# Side-chain requirements of an antibody interface on quinol monooxygenase

The site on quinol monooxygenase considered here posed a problem of mixed chemistry. Its helices, strands and loops placed methionine, leucine and aromatic side chains close to aspartates and arginines. A binder had to cover nonpolar surface while leaving charged groups either solvated or suitably paired, since stripping water from an unpartnered charge is costly.

Target sequence: MIIIHATFHVRQENRDLFQTESVPLITGSRMESGNIRYTLYEDPSDRNSFILVEEWKDEKAVQRHRQSAQVTAFMARADLLFDRPTAISCYSARKLPSE

The binder was an antibody Fv, comprising the variable domains of a heavy chain (HC) and a light chain (LC).

Starting design: VH: EVQLEESGGGLVTPGGSLRLSCAASGYTASALHMSWVRQTPEKRLEWVAFIYNLYNFKSYPDTVKGRFTISRDDAKNTLYLQMSSLQSEDTAMYYCTRRYTLKKEYWGRGTTLTVSS VL: QAVVTQESALTTSPGETVTLTCRSSTGAVTELNSANWVQEKPDHLFTGLIGATNNRLAGVPVRFSGSLIGGKAALTITGAQTEDEAIYFCALKYGTHWVFGGGTKLTVL

Predicted complex (target, then binder):
């Protein structure tokens, strides 16, 4: 299982645009067969900071996702949205039993 | 202050390969995106490759897609352009660019590639 | 295959306001085209001026502004100065691809 954390900081004036543009990204990515989780969270202490939490079955699923139509559409607007470089962490993980 | 220095240009025969490098010095934070842009002998600017920090997303024009690969080494603060199957139309001055914030963008001074028989 | 068109040359005088335009073959230029403006001075000195249509980059004089006018991207120099004599390129984003215009040579006399 692959876990990805993508952290965004958006321009104040682009916050609404970012939230609007993230809907097709999230919806489309959740329909991919290799997707386990794809959820955007807002930082309650800084409303312009967000984390996207992704979980994928394997590296092949991640590669297909990176080339998807919804990612490409989102990247067409990247110049408008962010005022800082995004931070991305990628982990190979095994889900532990919940006992 | 950030300074960008391209290197690795030279004279290559058609079908050859070459790797360009762009080292950044001074302030070395992660960039929002980085690119290679070339100026042809006819003085036209052409985008050659983009890499975004987000998703490590790479984009190329059709003229170089499959022949050129952009990559980065964050530990060395260096951007690369691997070029193969070079053609005479690839002759140009190659510039690297970096955008660190919405307000901070830097251009290098360029490195010359000549593809000639 | 998009073509980006700029005036080939414009002449202005110190203190005058001049506007350079950037037109798309595919239709009206919008904020989605993320217009960028770059200045070239001798010897191959490139300086970014404007990103994302109207976002003036750090260190760029306030006399430079970017906008959308009449379905085109525009670079306006309010109160042109002799040091503004240069070649100005625009670039428009189409999806994840970028296309440069042919450049406008601005002469300040």
């Amino acid at each position: 299982m692959i876990i990805i954390h993508a952290t965004f900081h958006v321009r104040q004036e682009n916050r609404d645009l970012f939230q609007t543009e993230s809907v097709p990204l999230i919806t489309g990515s959740r329909m991919e067969s290799g997707n386990i989780r794809y959820t955007l969270y807002e930082d309650p202490s800084d409303r312009n900071s967000f984390i996207l939490v992704e979980e994928w079955k394997d590296e092949k699923a991640v590669q297909r996702h990176r080339q998807s139509a919804q990612v490409t559409a989102f990247m067409a607007r990247a110049d408008l949205l962010f005022d800082r470089p995004t931070a991305i962490s990628c982990y190979s993980a095994r889900k532990l039993p919940s006992e | 202050e950030v300074q960008l220095e391209e290197s690795g240009g030279g004279l290559v025969t058609p079908g050859g390969s070459l790797r360009l490098s762009c080292a950044a010095s001074g302030y070395t934070a992660s960039a929002l995106h980085m690119s290679w842009v070339r100026q042809t002998p006819e003085k036209r600017l052409e985008w050659v490759a983009f890499i975004y920090n987000l998703y490590n997303f790479k984009s190329y024009p059709d003229t170089v897609k499959g022949r050129f690969t952009i990559s980065r080494d964050d530990a060395k603060n260096t951007l690369y352009l691997q070029m193969s199957s070079l053609q005479s139309e690839d002759t140009a001055m190659y510039y690297c660019t970096r955008r660190y914030t919405l307000k901070k963008e830097y251009w290098g001074r360029g490195t010359t590639l000549t593809v000639s028989s | 295959q998009a073509v980006v068109t700029q005036e080939s040359a414009l002449t202005t005088s110190p203190g005058e306001t001049v506007t350079l335009t950037c037109r798309s073959s595919t239709g009206a230029v919008t904020e989605l085209n993320s217009a960028n403006w770059v200045q070239e001075k001798p010897d191959h000195l490139f300086t970014g001026l404007i990103g994302a249509t109207n976002n003036r980059l750090a260190g760029v004089p306030v006399r430079f502004s970017g906008s959308l006018i009449g379905g085109k991207a525009a670079l306006t120099i309010t109160g042109a100065q002799t040091e503004d004599e240069a070649i100005y390129f625009c670039a428009l984003k189409y999806g994840t691809h970028w296309v440069f215009g042919g450049g406008t040579k601005l002469t300040v006399l």

Residues are numbered sequentially along each chain, rather than by an antibody convention. Binder residues carry the prefix HC or LC, and all others belong to the target. Structures and outcomes alike were computed rather than measured, with each substitution judged from its predicted interface. Every round was compared with the template, meaning the best design up to that point.

In the starting model, CDR-H2 lay against the target around Met75, CDR-H1 and CDR-H3 met the loop running from Phe82 to Thr86, and LC Lys93 formed a salt bridge with Asp79.

## 1. LC S34A

The substitution LC S34A, in CDR-L1, gave a higher predicted affinity. Both serine and alanine made only marginal contact with the helical residues Asp79 and Leu80, but HC Tyr52 now packed against Asp79. Removing the hydroxyl may have spared a polar group from partial burial and allowed neighboring side chains to settle. This variant became the template.

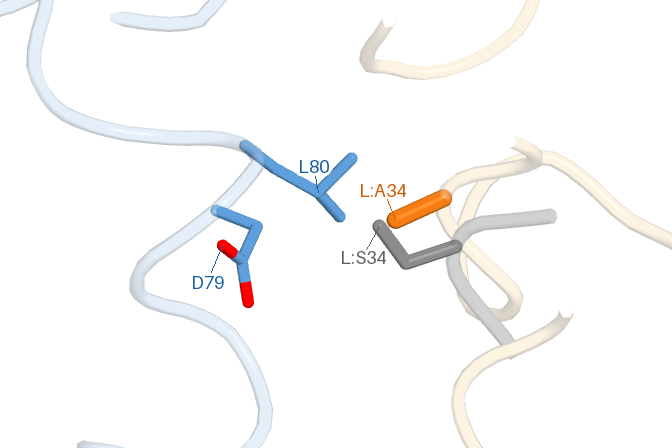
LC S34A is shown with target Asp79 and Leu80, with the old side chain in gray, the new one in orange and target residues in blue. Each close-up shows one of several predicted models, with close polar atoms joined by dashes; the text counts only contacts that most of the models share.

## 2. HC H33Q

HC H33Q, in CDR-H1, was computed to be unfavorable. Glutamine, like histidine, only grazed Asp79, and the one contact gained was between HC Leu102 and Phe82. These contacts did not account for the decline. Histidine was retained.

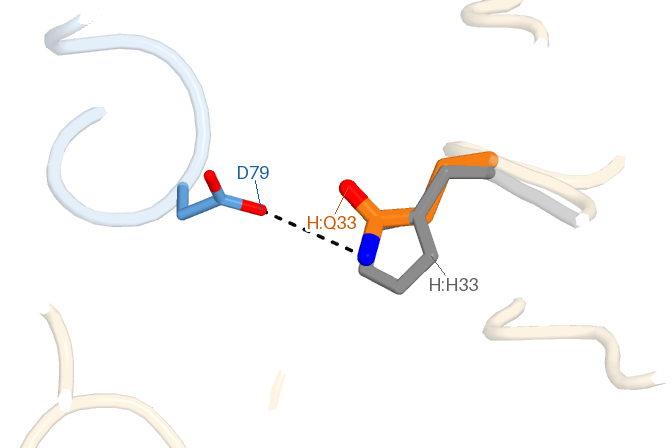
HC H33Q is shown beside target Asp79.

## 3. LC N55I

With LC N55I, in CDR-L2, the design was predicted to bind more tightly. Asparagine had made no persistent contact with the target, whereas isoleucine packed against the loop residue Arg11. Although arginine ends in a charge, its methylene groups offer a surface suited to an aliphatic partner.

Elsewhere, HC Tyr55 gained contact with His65, and HC Leu102 formed a main-chain hydrogen bond with Asp83, so the benefit may have extended beyond the new side chain. The template now carried LC S34A/N55I.

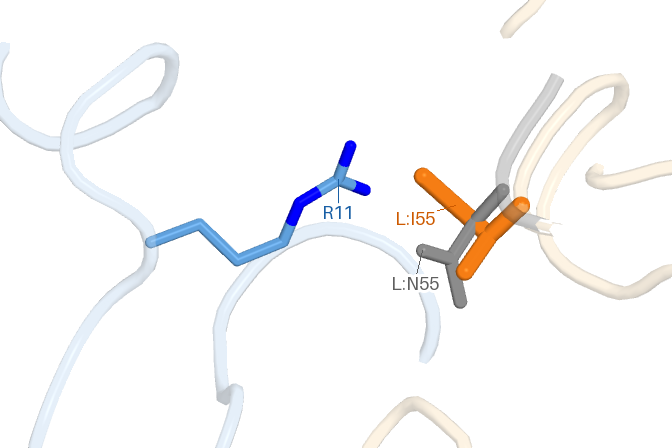
LC N55I is shown beside target Arg11.

## 4. HC H33Q

Repeated on the new template, HC H33Q left the predicted affinity essentially unchanged. HC His33 now formed a hydrogen bond with Asp79, and glutamine preserved it, although HC Leu54 lost its packing against Phe74. Either side chain can donate a hydrogen bond to a carboxylate, which may explain their equivalence in this setting. The contrast with round 2 showed that the effect of a substitution could depend on its background. Histidine again remained.

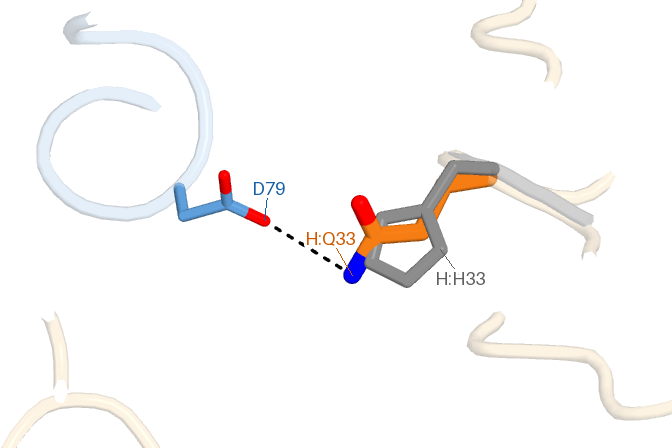
HC H33Q is shown on the updated template with target Asp79.

## 5. LC A34L

The calculation strongly disfavored LC A34L. Leucine packed against Asp79 and Leu80, which alanine had scarcely reached, but LC Trp98 lost its contact with Asp79 and the main-chain hydrogen bond between HC Leu102 and Asp83 disappeared. The larger side chain probably displaced the target helix from its other partners, so that added local contact came at the expense of the overall fit. Alanine was kept.

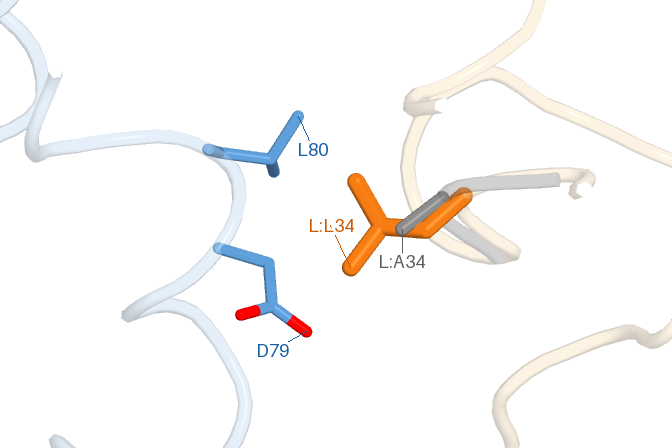
LC A34L is shown with target Asp79 and Leu80.

## 6. HC L32P

Predicted affinity was much lower after HC L32P, in CDR-H1. Leucine had packed against both Arg84 and Pro85, while proline reached only Pro85. The effect spread to CDR-H2, where HC Tyr52 lost its packing on Ala78 and its hydrogen bond to Asp79, and HC Leu54 parted from Phe82.

A new salt bridge from HC Arg99 to Asp79 and packing of LC Ala34 on Leu80 did not compensate. Proline is shorter than leucine and restricts the backbone, and either property could have altered how the loop met the target. The template was unchanged.

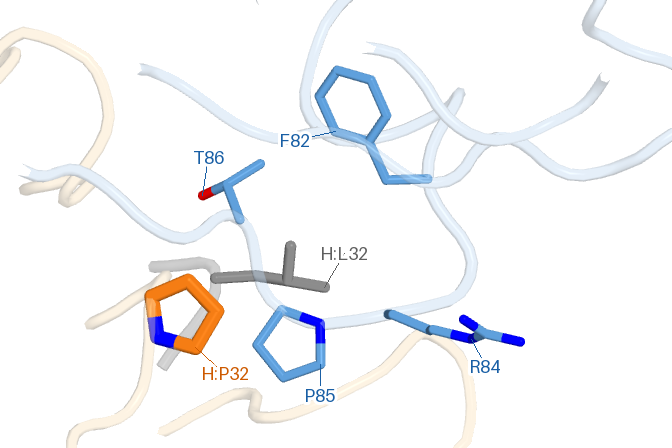
HC L32P is shown with target Phe82, Arg84, Pro85 and Thr86.

## 7. HC Y100H

HC Y100H, in CDR-H3, was predicted to weaken binding. Tyrosine had lain at the very edge of Arg84 and Pro85, and histidine kept only a faint contact with Pro85. The nearby HC Leu102 lost its main-chain hydrogen bond to Asp83. With so little direct contact at stake, the smaller, more polar ring may have acted by supporting CDR-H3 less well. Tyrosine stayed in place.

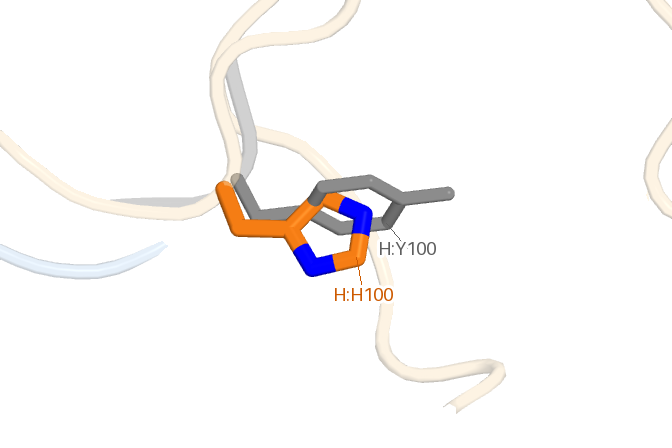
HC Y100H is shown, with no target residue close enough to be drawn.

## 8. HC Y55E

HC Y55E, in CDR-H2, was computed to be highly unfavorable. Tyrosine had packed against His65, Arg66, Val71 and Met75 while hydrogen bonding to Tyr38. Glutamate kept the bond to Tyr38 and a backbone hydrogen bond to Arg66, but lost the ring's packing and brought a negative charge close to Glu54. Contacts of HC Leu54 with Phe8 and of LC Ile55 with Arg11 were also lost.

Charge repulsion and poorer nonpolar coverage probably both contributed, and preserving the hydrogen bonds was insufficient to offset them. The substitution was discarded.

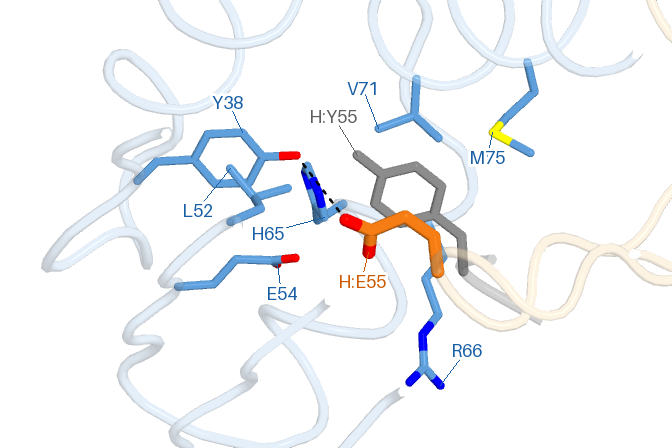
HC Y55E is shown among target Tyr38, Leu52, Glu54, His65, Arg66, Val71 and Met75.

## 9. LC L32Q

The variant carrying LC L32Q, in CDR-L1, was predicted to bind far more weakly. Glutamine packed against Arg77 as leucine had, although the main-chain hydrogen bond between HC Leu102 and Asp83 was lost. A polar amide may have been a poorer partner for the aliphatic part of the arginine, but the contacts did not fully explain so large an effect. Leucine was retained.

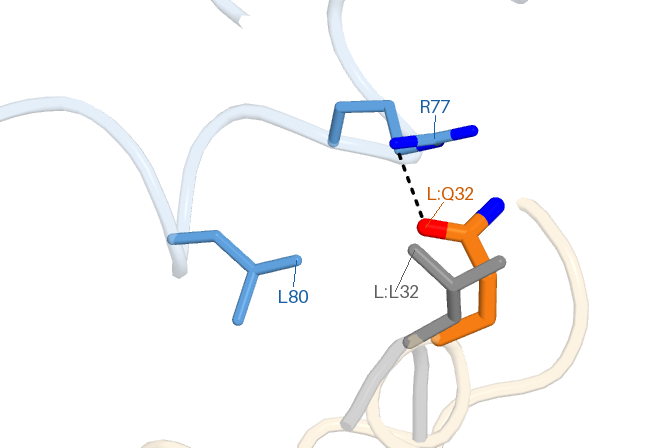
LC L32Q is shown with target Arg77 and Leu80.

## 10. HC Y52R

HC Y52R, in CDR-H2, was strongly disfavored by the calculation. Tyrosine had lain across Met75, Ala78 and Asp79 and formed a hydrogen bond with the aspartate. The arginine variant could not be placed reliably on the target, so no new contacts could be assigned. Arginine might seem a natural partner for Asp79, but a flexible, charged side chain was presumably a poor replacement for a ring covering this helical surface. The template kept tyrosine.

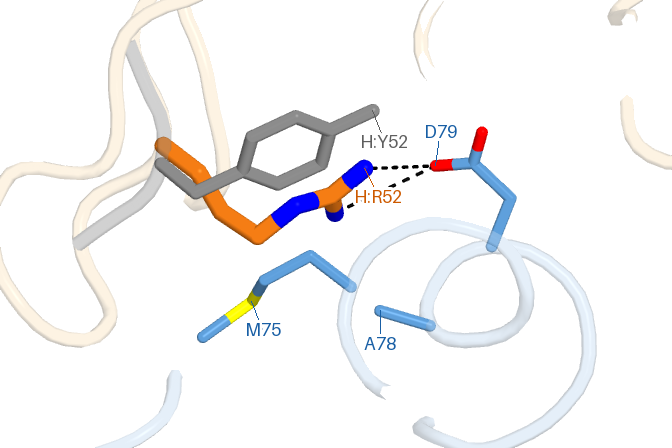
HC Y52R is shown with target Met75, Ala78 and Asp79.

## 11. HC S30T

The calculation was largely indifferent to HC S30T, in CDR-H1. Serine had brushed Pro85 and Thr86, and threonine brushed only Pro85. HC Asn53 lost a hydrogen bond to Thr86 without an evident net penalty. This peripheral position appeared able to accommodate an extra methyl group but gained nothing from it, and serine was kept.

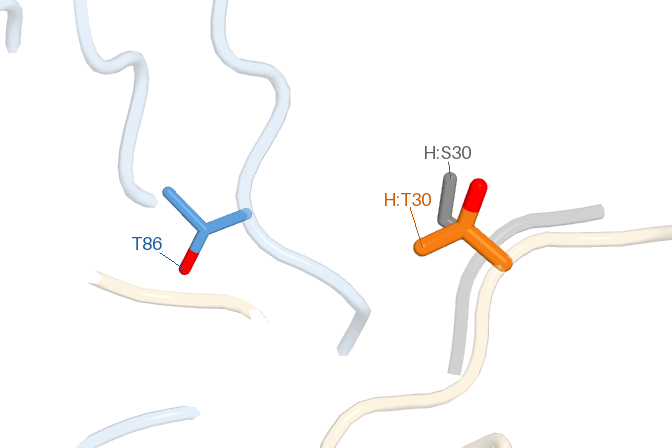
HC S30T is shown beside target Thr86.

## 12. LC T96S

A much lower predicted affinity followed LC T96S, in CDR-L3. Threonine had packed against Met75 and Ala76, whereas serine made only glancing contact with Ala76. HC Tyr55 also lost its packing on His65. Because both residues bear a hydroxyl, the result pointed to the threonine methyl group, which probably filled a small nonpolar space against the helix. Threonine remained in the template.

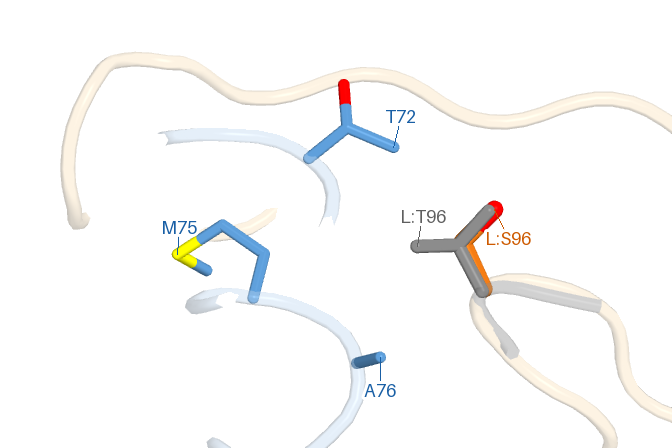
LC T96S is shown with target Thr72, Met75 and Ala76.

## 13. HC Y100F

HC Y100F was computed to be unfavorable. Phenylalanine kept the same marginal contacts with Arg84 and Pro85, but packing was lost between HC Tyr52 and Asp79 and between HC Tyr55 and His65. The ring alone was therefore not equivalent to tyrosine. The hydroxyl may have helped to organize the binder, although no contact with the target demonstrated such a role. The substitution was not adopted.

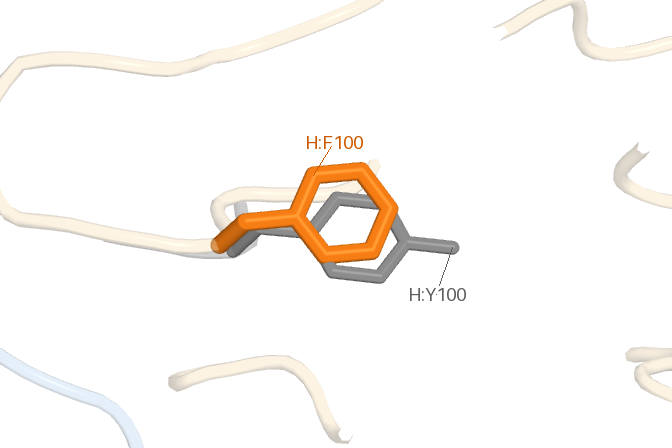
HC Y100F is shown, with no target residue near enough to appear.

## 14. LC E31M

LC E31M, in CDR-L1, made no appreciable difference to predicted affinity. Glutamate and methionine each lay just within reach of Leu80, and no other contacts changed. Tolerance of both a charged and a nonpolar side chain suggested a position that faced mainly toward solvent. Glutamate was left in place.

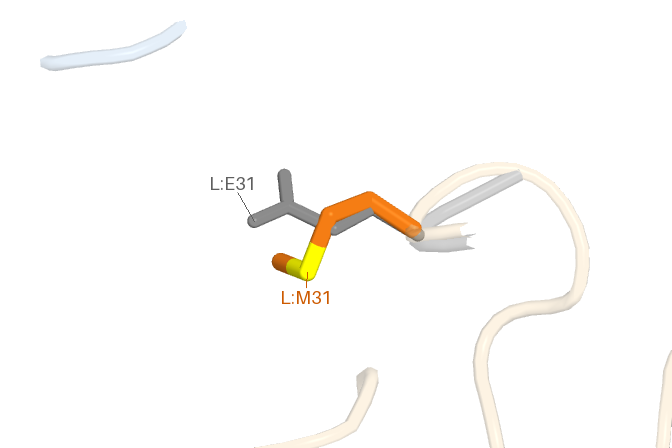
LC E31M is shown, with no target residue within drawing range.

## 15. HC Y100G

With HC Y100G, the design was predicted to bind much more weakly. Glycine lost even the slight contacts with Arg84 and Pro85, and HC Tyr55 parted from His65, although HC Ser30 gained packing on Pro85. The penalty exceeded those for histidine and phenylalanine, consistent with a structural role that other rings could partly fill. Glycine would both vacate space and make CDR-H3 more flexible. Tyrosine was again retained.

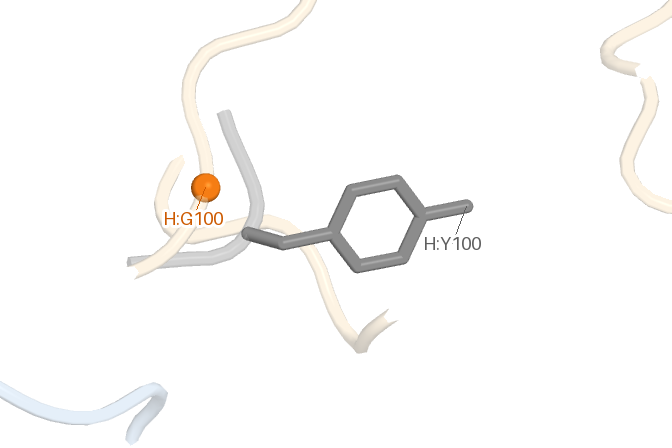
HC Y100G is shown, with no target residue sufficiently close to be included.

## 16. LC A34Y

LC A34Y was computed to be very unfavorable. In place of alanine's marginal contacts, tyrosine packed against Arg77 and Leu80 and formed a hydrogen bond with the Arg77 backbone. However, HC Tyr52 lost contact with Ala78, LC Trp98 lost contact with Asp79, and the main-chain bond from HC Leu102 to Asp83 was broken. The resemblance to leucine in round 5 suggested that bulk at this position held the helix away from the surrounding loops. The template kept alanine.

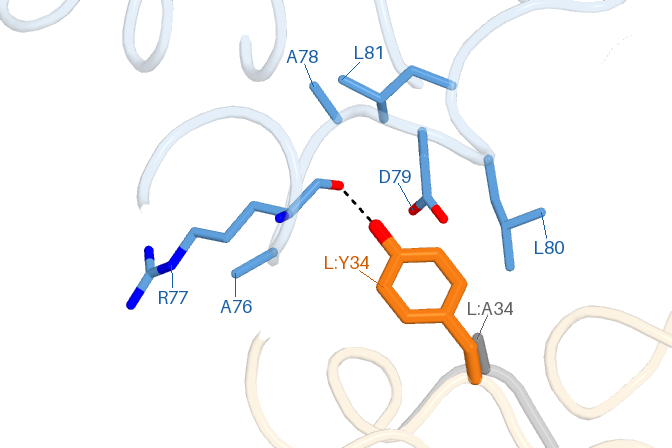
LC A34Y is shown with target Ala76, Arg77, Ala78, Asp79, Leu80 and Leu81.

## 17. HC Y55F

The calculation favored HC Y55F. Phenylalanine gave up the hydrogen bond to Tyr38 and the packing on Arg66, but kept the backbone hydrogen bond to Arg66 and the contacts with His65, Val71 and Met75. It also reached Leu25 and Leu52. Elsewhere, LC Thr96 gained packing on Thr72, while HC Leu54 lost contact with Phe74.

Removing the hydroxyl apparently let the ring settle among nonpolar side chains. Taken with round 8, in which glutamate kept the bond to Tyr38 and was disfavored, this suggested that hydrophobic fit mattered more here than that hydrogen bond. The substitution was carried forward.

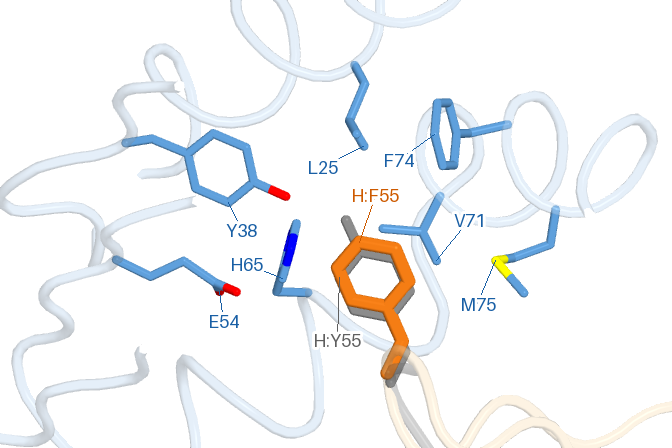
HC Y55F is shown with target Leu25, Tyr38, Glu54, His65, Val71, Phe74 and Met75.

## The resulting design and the requirements of the site

The best design combined LC S34A/N55I with HC Y55F. Its predicted affinity was far higher than that of the starting design, and its interface was modelled with confidence.

Final design: VH: EVQLEESGGGLVTPGGSLRLSCAASGYTASALHMSWVRQTPEKRLEWVAFIYNLFNFKSYPDTVKGRFTISRDDAKNTLYLQMSSLQSEDTAMYYCTRRYTLKKEYWGRGTTLTVSS VL: QAVVTQESALTTSPGETVTLTCRSSTGAVTELNAANWVQEKPDHLFTGLIGATNIRLAGVPVRFSGSLIGGKAALTITGAQTEDEAIYFCALKYGTHWVFGGGTKLTVL

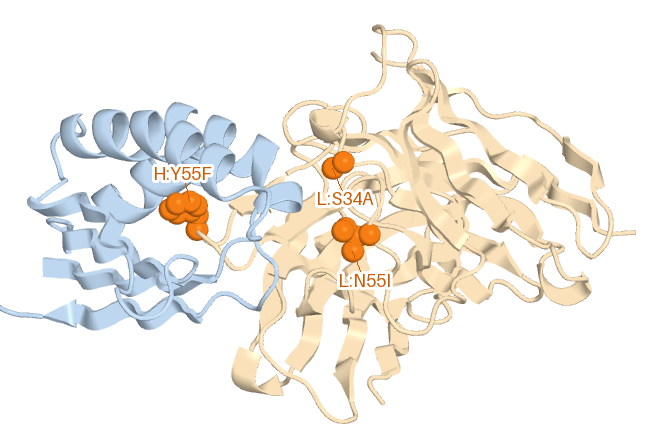
The final complex is shown with the target in pale blue, the binder in pale orange and the side chains that differ from the starting design as orange spheres.

The predictions favored an interface built around the target helix bearing Met75 and Asp79. It called for tyrosine at HC 52 across that helix, threonine at LC 96 beside Ala76, leucine at LC 32 against Arg77, and a small side chain, preferably alanine, at LC 34. The adjacent pocket, lined by Leu25, Leu52, His65, Val71 and Met75, was best served by phenylalanine at HC 55. HC Phe57 and LC Lys93 also contacted the helix, the latter pairing with Asp79, but neither was varied.

Along the target's loops, the calculations preferred aliphatic side chains, with leucine at HC 32 against Arg84 and Pro85 and isoleucine at LC 55 near Arg11, although that last contact was not evident in the final model. Tyrosine was preferred at HC 100, probably as support for CDR-H3. HC 30 and LC 31 tolerated the changes tried, and glutamine matched histidine at HC 33 only on the template in which both bonded to Asp79.

The changes to avoid, according to the predictions, were bulk at LC 34, a negative charge near Glu54, arginine at HC 52, proline at HC 32, glycine at HC 100, and the loss of nonpolar surface at LC 32 or LC 96.